# Mutating a nanobody against a bacterial rhodanese-related sulfurtransferase

The target was a bacterial rhodanese-related sulfurtransferase, possibly a single domain of it: MENTGSILKRLQDWYVSRCNDDWEHTYGVFITNIDNPGWSLKVELKDTPLYELAFKEIKIQRSEENDWIICKVEEGNFQGYAGPNNLEELLSIFLDWAEENDR

The starting nanobody, numbered sequentially rather than by an antibody scheme, was: QVQLVESGGGLVQPRGSLRLSCAASGFTDSIFSMSWYRQAPGKEREMVSTIIPWIGKTNYSDSVKGRFTISRDNAKNTVYLHMNSLKPEDTAVYYCNAFTADGRPWGQGTQVTVSS

This is the structural model for those sequences.
């Protein structure tokens, strides 16, 4: 893979790869703030190649308040949470997993 | 489309304890985090504590660290605020809030009064 683009471009490319006139009308990608503070990433996986694939839960704690990341797959969703400065790393964790398993 | 209902407020003596509850209903799958805020008379509303229910990550304002604990019961879609070592300065209306996919709903509030 020769994708050297930004994390945003990789996320867009993954989303476009899921668009088939069906999936994108029911499912999607959700990024929001949480007041912990931090970020939440939810990606709905049903009807994608990632559905029911194993994902080893990731727990990273580099500081108690602000530098952490937790990712897991549960109930057909990739669900990640991160401290306020870790959005790019959170997205990269999802994209690395998705790109390795989506071919 | 998430509704929040607080309960458990009341009158308590200094150094006493109280447990608040916030029950969520409706489209609870859309909830990313739940929080307690409070507003004392003549003051601005302030954050007290937060929790991300699915992973249990918590945070607290400095004014309550070590005295208050937020916890969750995911089966009941409920969070609790366990308040210990209460002080007159903790007197306020306590509000529950959620960050959801569809907005940031608030409860109606529950009064906590710590009397001397």
């Amino acid at each position: 893979m020769e994708n050297t683009g930004s994390i945003l471009k990789r996320l867009q490319d993954w989303y476009v790869s899921r668009c088939n006139d069906d999936w994108e009308h029911t499912y999607g990608v959700f990024i929001t703030n949480i007041d912990n503070p931090g970020w939440s990433l939810k990606v709905e996986l049903k009807d994608t190649p990632l559905y029911e694939l194993a994902f080893k839960e990731i727990k990273i704690q580099r500081s108690e308040e602000n530098d952490w990341i937790i990712c897991k797959v549960e109930e057909g969703n990739f669900q990640g949470y991160a401290g306020p400065n870790n959005l790019e790393e959170l997205l990269s964790i999802f994209l690395d997993w998705a790109e390795e398993n989506d071919r | 489309q998430v509704q929040l209902v607080e309960s458990g407020g009341g009158l308590v003596q200094p150094r006493g304890s109280l447990r608040l509850s916030c029950a969520a209903s409706g489209f609870t799958d859309s909830i990313f985090s739940m929080s307690w805020y409070r507003q004392a008379p003549g003051k601005e509303r302030e954050m007290v504590s937060t929790i991300i229910p699915w992973i249990g990550k918590t945070n607290y304002s400095d004014s309550v660290k070590g005295r208050f604990t937020i916890s969750r019961d995911n089966a009941k879609n409920t969070v609790y605020l366990h308040m210990n070592s209460l002080k007159p300065e903790d007197t306020a209306v306590y509000y529950c809030n959620a960050f959801t996919a569809d907005g940031r709903p608030w409860g109606q509030g529950t009064q906590v009064t710590v009397s001397s």

All structures and changes in binding described here were computed, not measured.

## The three CDR loops

The first design, D29R/F32N/I55M/F99K, reduced predicted binding. It reversed a charge in CDR1, swapped one hydrophobic residue for another in CDR2, and made two phenylalanines in CDR1 and CDR3 polar. Neither it nor the starting nanobody could be placed reliably on the target, so no contact explained the loss.

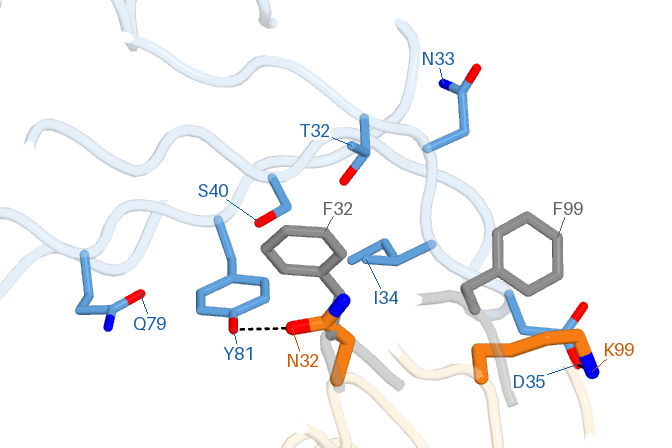
F32N and F99K with target residues T32, I34, D35 and Y81; old side chains are gray, new ones orange and the target's residues blue. Throughout, dashed lines are the polar contacts of just the one model drawn; only those that persist from model to model count as bonds in the text.

With I55F alone, predicted binding was unchanged. An aromatic ring in CDR2 offered more surface than isoleucine, but the nanobody's position remained uncertain, and the starting sequence stayed the current lead.

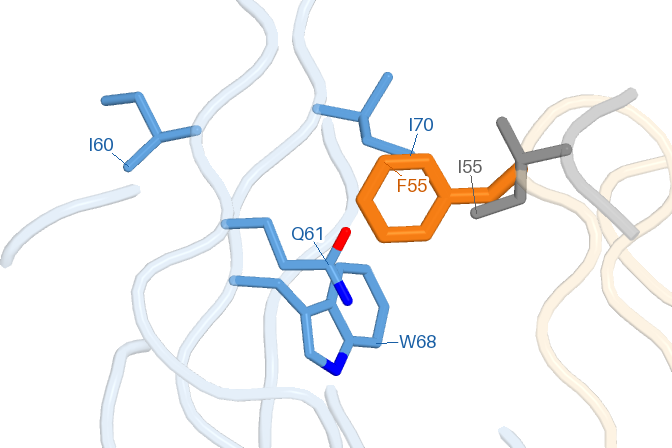
I55F with target residues I60, Q61, W68 and I70, the old binder laid onto the new pose.

F32S/I52W/K57F/T58Y was expected to hurt. It took a ring out of CDR1 and put three into CDR2, again without a dependable model of the complex to interpret.

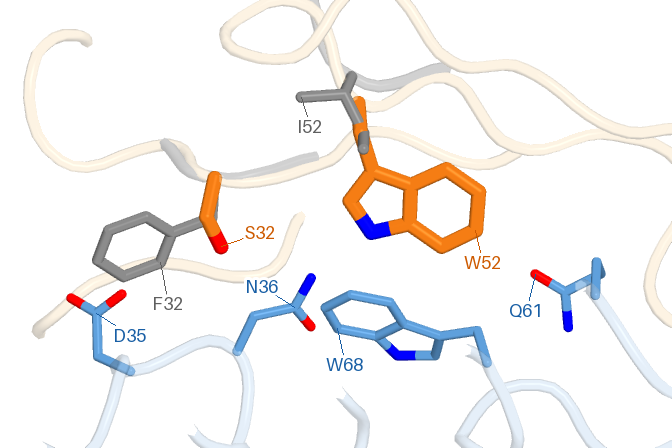
I52W and F32S with target residues D35, N36, Q61 and W68, the old binder laid onto the new pose.

T50H also gave a predicted loss. An imidazole ring replaced a small hydroxyl-bearing side chain at the start of CDR2, but with both poses uncertain, the cause was unclear.

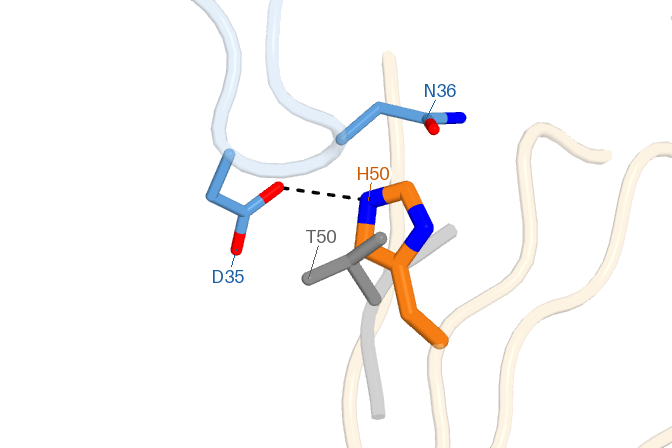
T50H with target residues D35 and N36.

I51V/W54V/F99W/A101P improved predicted binding and became the current lead. The nanobody now settled into a definite position. In CDR2, V54 lay against the target's Q79 and Y81. In CDR3, W99 rested on target N33, I34 and D35 and hydrogen-bonded to that aspartate, as an indole can and a phenyl ring cannot. V51 and P101 made no consistent contact. Moving bulk from CDR2 to CDR3 may have let the loops sit against the target's strands, but no mutation could be credited individually.

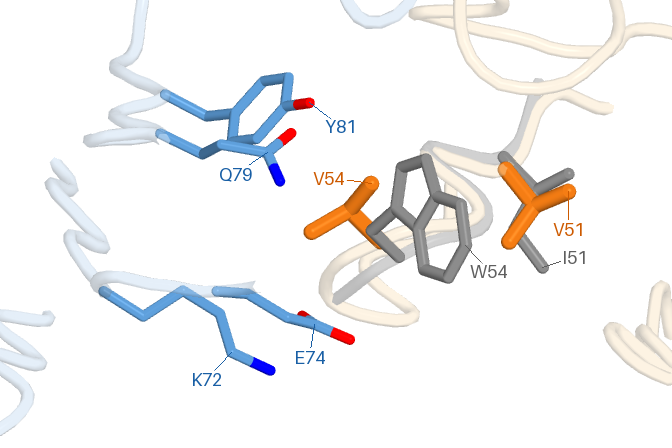
W54V and I51V with target residues K72, E74, Q79 and Y81.

## CDR1, CDR2 and the surface around target W68

F32V/S33E/S35L/I55F brought a predicted gain and was carried forward as the current lead. The nanobody shifted on the target. Where I55 had touched target W68, I70 and Y81, F55 spread across K59, I60, Q61, W68 and I70, a patch of hydrophobic and long polar side chains well suited to a flat ring. In CDR1, F32 had lain on target T32 and S40, whereas the smaller V32 met Y81.

The binder's S33 and S35 had both hydrogen-bonded to target D35. Now L35 leaned on that aspartate, and E33 bonded to the backbone of target D35 and N36, though it brought two negative charges close together. Binder K57 gained hydrogen bonds to N36, V54 exchanged target Q79 for I70, and I52 left target I34 and Y81. Since I55F had made no difference alone, any benefit from it probably depended on the other mutations.

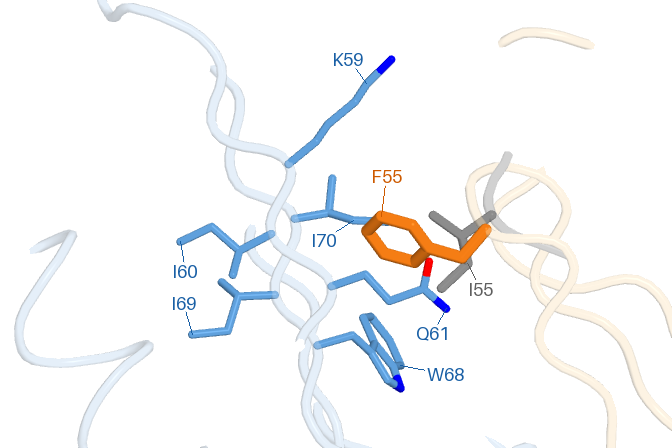
I55F with target residues K59, I60, Q61, W68 and I70, the old binder laid onto the new pose.

L35Y/F55I/W99Y/R104F was expected to hurt badly, and the complex lost its defined arrangement. The mutations removed the F55 ring, enlarged the residue facing target D35, and replaced the tryptophan that had covered target T32, I34, S40 and Y81. They also eliminated the salt bridge from R104 in CDR3 to D35, which phenylalanine cannot form. Any of these could have contributed.

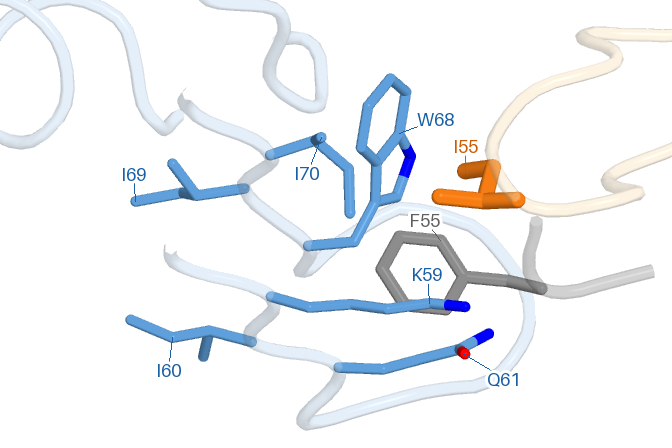
F55I with target residues K59, I60, Q61, W68 and I70.

## The target's D35–N36 loop

L35I left predicted binding essentially unchanged, and the current lead kept its leucine. Isoleucine only grazed target D35, against which leucine had packed, and binder K57 lost its hydrogen bond to the backbone of target N36. Neither contact seemed decisive.

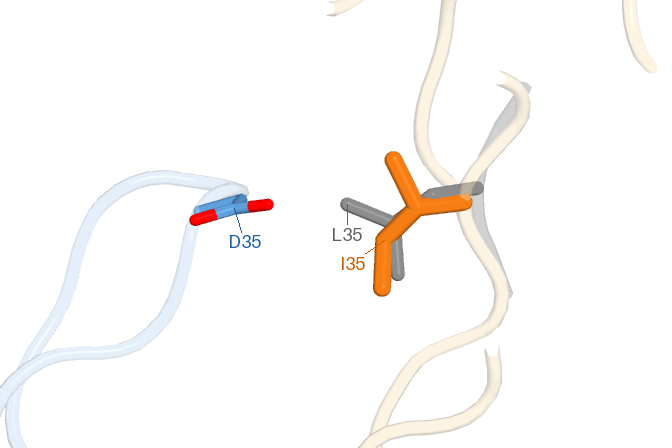
L35I with target residue D35.

T50S produced a large predicted loss. The binder's threonine had packed against target N36, and with serine there the nanobody could no longer be positioned with confidence. Serine keeps the hydroxyl and lacks only a methyl group, so that methyl may have filled space beside N36 or steadied the base of CDR2. One contact hardly accounted for an effect this large.

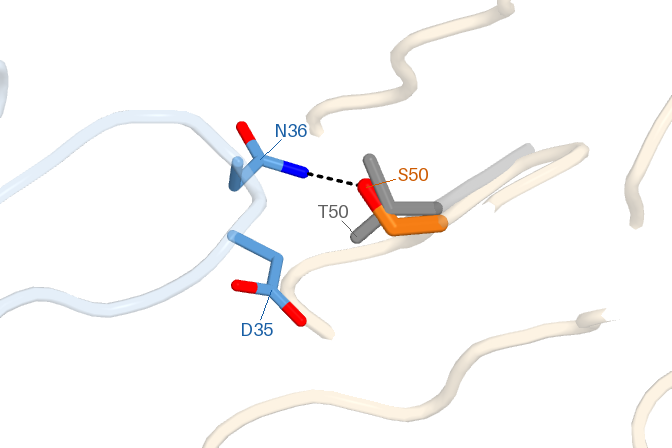
T50S with target residues D35 and N36.

## The length of CDR2 and its neighbours

F55G sharply reduced predicted binding. The ring that had covered target K59, I60, Q61, W68 and I70 was gone, and no reliable pose remained. This single mutation showed that the current lead depended on F55, probably for the surface it buried, although glycine may also have loosened the loop.

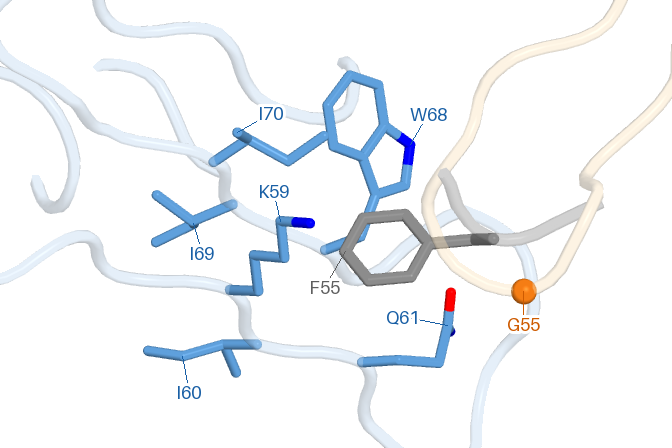
F55G with target residues K59, I60, Q61, W68 and I70.

For L35H/T50H/I52M/F55E, the predicted loss was again large, with the docking left unresolved. Histidines replaced the residues against target D35 and N36, and a flexible methionine replaced I52, which had bridged target N36 and W68. Glutamate at binder position 55 would have put a charge on the largely nonpolar patch around W68 and I70, a plausible cause among several.

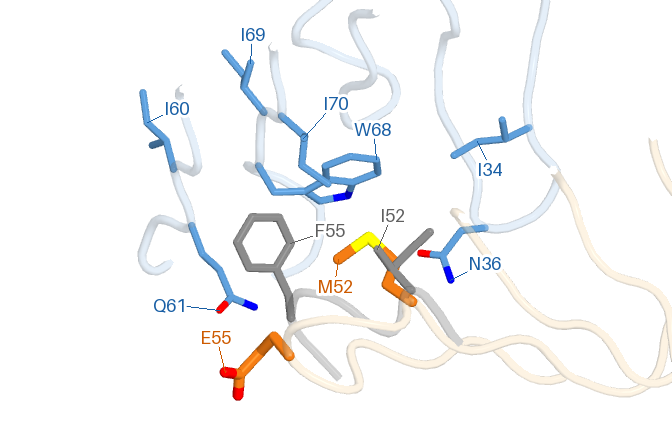
F55E and I52M with target residues N36, I60, W68 and I70, the variant laid onto the earlier design's pose.

F27I/V32T/V54I/K57E was expected to hurt severely and yielded no trustworthy complex. Binder F27 had only brushed target E74 and E75, V32 had rested on Y81, and V54 on target K59 and I70. Binder K57 had been more deeply engaged, hydrogen-bonding to target N36 and N66 and lying along E65. Reversing its charge beside that glutamate was the likeliest problem, though it was not tested alone.

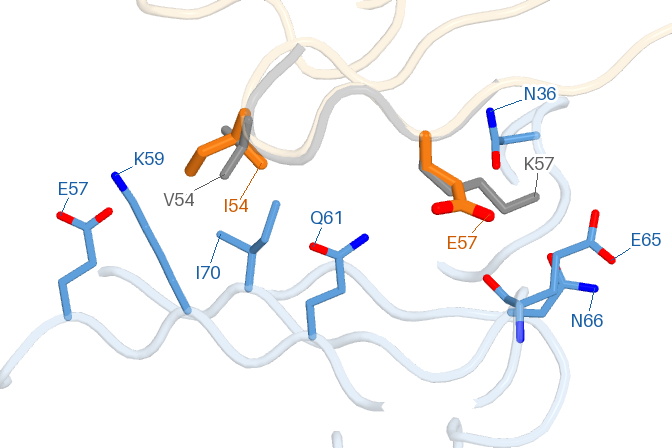
K57E and V54I with target residues N36, K59, E65, N66 and I70, the variant laid onto the earlier design's pose.

Predicted binding fell steeply with V51T/F55W/P101A/R104K, and the pose became uncertain. Binder V51 had scarcely reached target N36, while P101 had sat against Q79. The other two swaps looked conservative, but tryptophan may have been too large for the F55 site, and lysine may not have reproduced arginine's salt bridge to target D35.

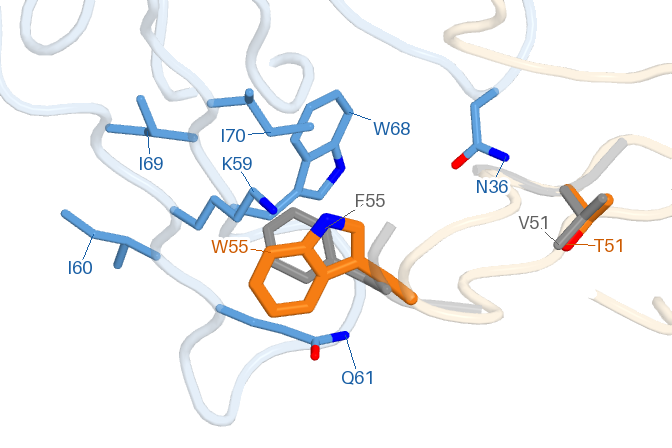
F55W and V51T with target residues N36, Q61, W68 and I70, the variant laid onto the earlier design's pose.

L35Q/T50I/V51T/F55V likewise gave a large predicted loss and no settled placement. It altered the residues facing target D35 and N36, removing the hydroxyl of binder T50, and left a valine probably too short to span the patch F55 had covered. Their separate effects were unknown.

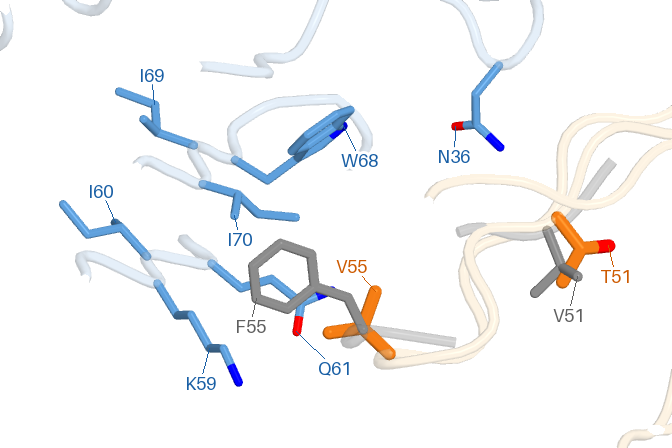
F55V and V51T with target residues N36, Q61, W68 and I70, the variant laid onto the earlier design's pose.

With T50D/I52G/V54M/N59D, predicted binding was greatly reduced and the interface was no longer defined. Binder T50 and I52 had packed on target N36, and binder N59 had hydrogen-bonded to its backbone, so much of the support for that asparagine changed at once. The new aspartates may also have been repelled by nearby target D35, and methionine was longer than the valine that had fitted against target K59 and I70.

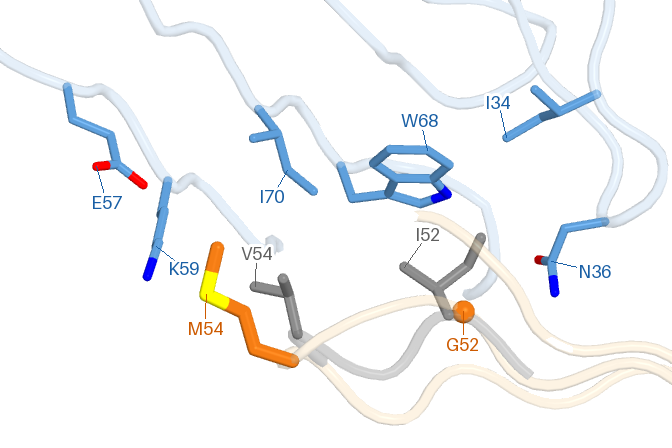
V54M and I52G with target residues N36, K59, W68 and I70, the variant laid onto the earlier design's pose.

## CDR3 and the strands around target I34

E33Y/V54Y/W99I/P101L was expected to hurt considerably, and the model could not place it securely. Tyrosine at binder position 33 relieved the charge conflict with target D35 but removed the carboxylate available to bond with the backbone there. A second tyrosine replaced the compact V54, while CDR3 lost both its ring over target I34 and its proline against Q79. Crowding and lost packing were both plausible.

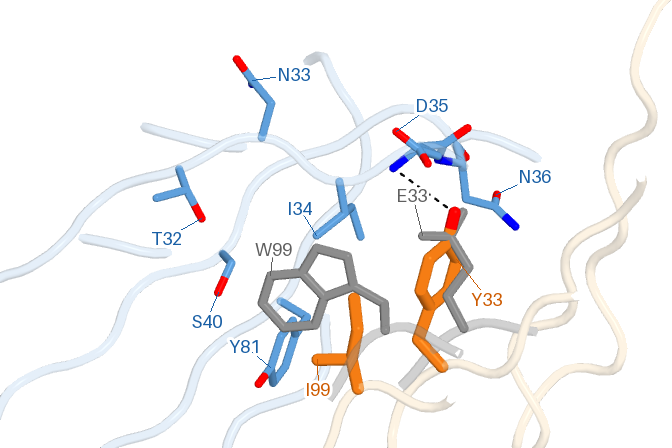
E33Y and W99I with target residues T32, I34, D35, N36 and Y81.

W99F improved predicted binding and became the current lead. Phenylalanine, the starting residue here, kept tryptophan's contacts with target T32, I34 and S40 and gave up Y81. The backbone of binder P101 gained a hydrogen bond to target K42, while E33 no longer packed on N36 or crowded the charge of D35. The smaller ring may have let CDR3 settle more closely. Tryptophan's earlier hydrogen bond to D35 had already disappeared after the pose shifted, so that advantage no longer applied.

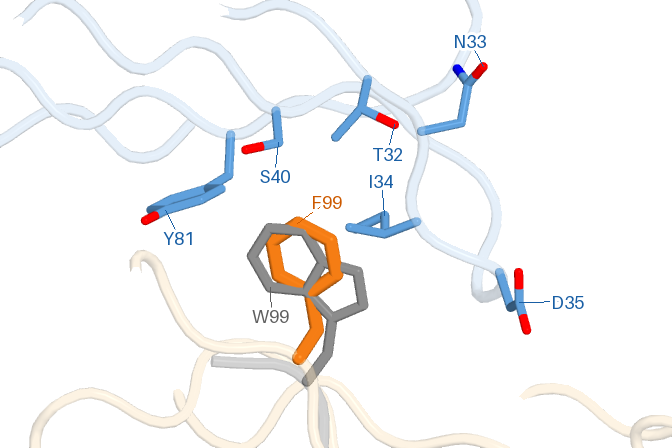
W99F with target residues T32, I34, S40 and Y81.

F55L/K57Y/F99M/P101H caused a large predicted loss. The nanobody remained docked, but in a shifted position. L55 reached target I70 and Y81, giving up the I60, Q61 and W68 contacts of F55. Y57 only skimmed target N36 and W68, without lysine's hydrogen bonds to N36 and N66. M99 touched target N33 rather than T32, I34 and S40, and H101 lay against F30 and K42 without proline's backbone hydrogen bond.

Binder E33 picked up target I34, and I52 and V54 picked up Y81, but E33, T50 and I52 all lost contacts with N36. The new packing apparently could not make up for the weakened hold on that loop.

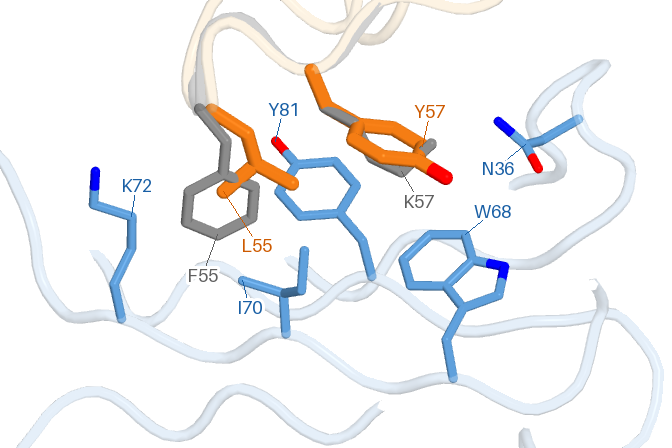
F55L and K57Y with target residues N36, W68, I70 and Y81, the old binder laid onto the new pose.

## The whole interface

The best design was the one produced by W99F. It differed from the start by F32V/S33E/S35L/I51V/W54V/I55F/A101P, and its predicted binding was much improved, although the modelled interface was only moderately confident.

Its sequence was: QVQLVESGGGLVQPRGSLRLSCAASGFTDSIVEMLWYRQAPGKEREMVSTVIPVFGKTNYSDSVKGRFTISRDNAKNTVYLHMNSLKPEDTAVYYCNAFTPDGRPWGQGTQVTVSS

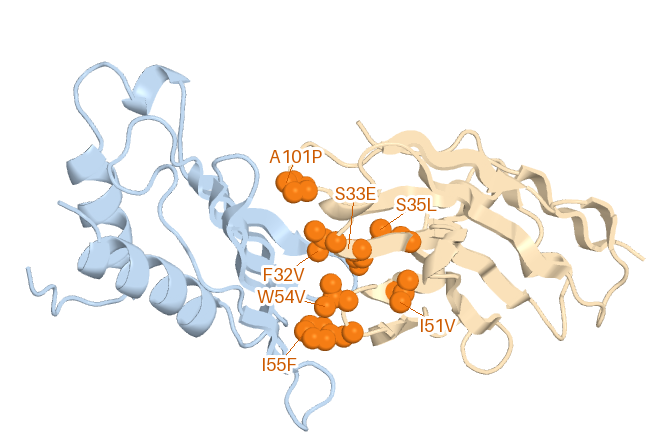
The final complex, with the target pale blue, the binder pale orange and side chains that differ from the start as orange spheres.

The predictions favored a binder that surrounded the target's D35–N36 loop with polar partners and covered the strands on either side with hydrophobic residues. Target D35 took a salt bridge from R104 and a hydrogen bond from framework Y37. Target N36 took hydrogen bonds from binder E33, T50, K57 and N59, with K57 also reaching N66.

Single mutations gave the firmest guidance. They favored keeping phenylalanine at binder position 55 over target W68 and I70, phenylalanine rather than tryptophan at 99 over I34, and threonine at 50 against N36. Position 35 accepted leucine or isoleucine. Compact nonpolar residues at 32, 52, 54 and 101 completed the packing, though their roles were never isolated.

The predictions argued against stripping the side chain from position 55 or trimming T50. More tentatively, they argued against acidic residues at binder positions 50, 55, 57 and 59, and against giving up R104.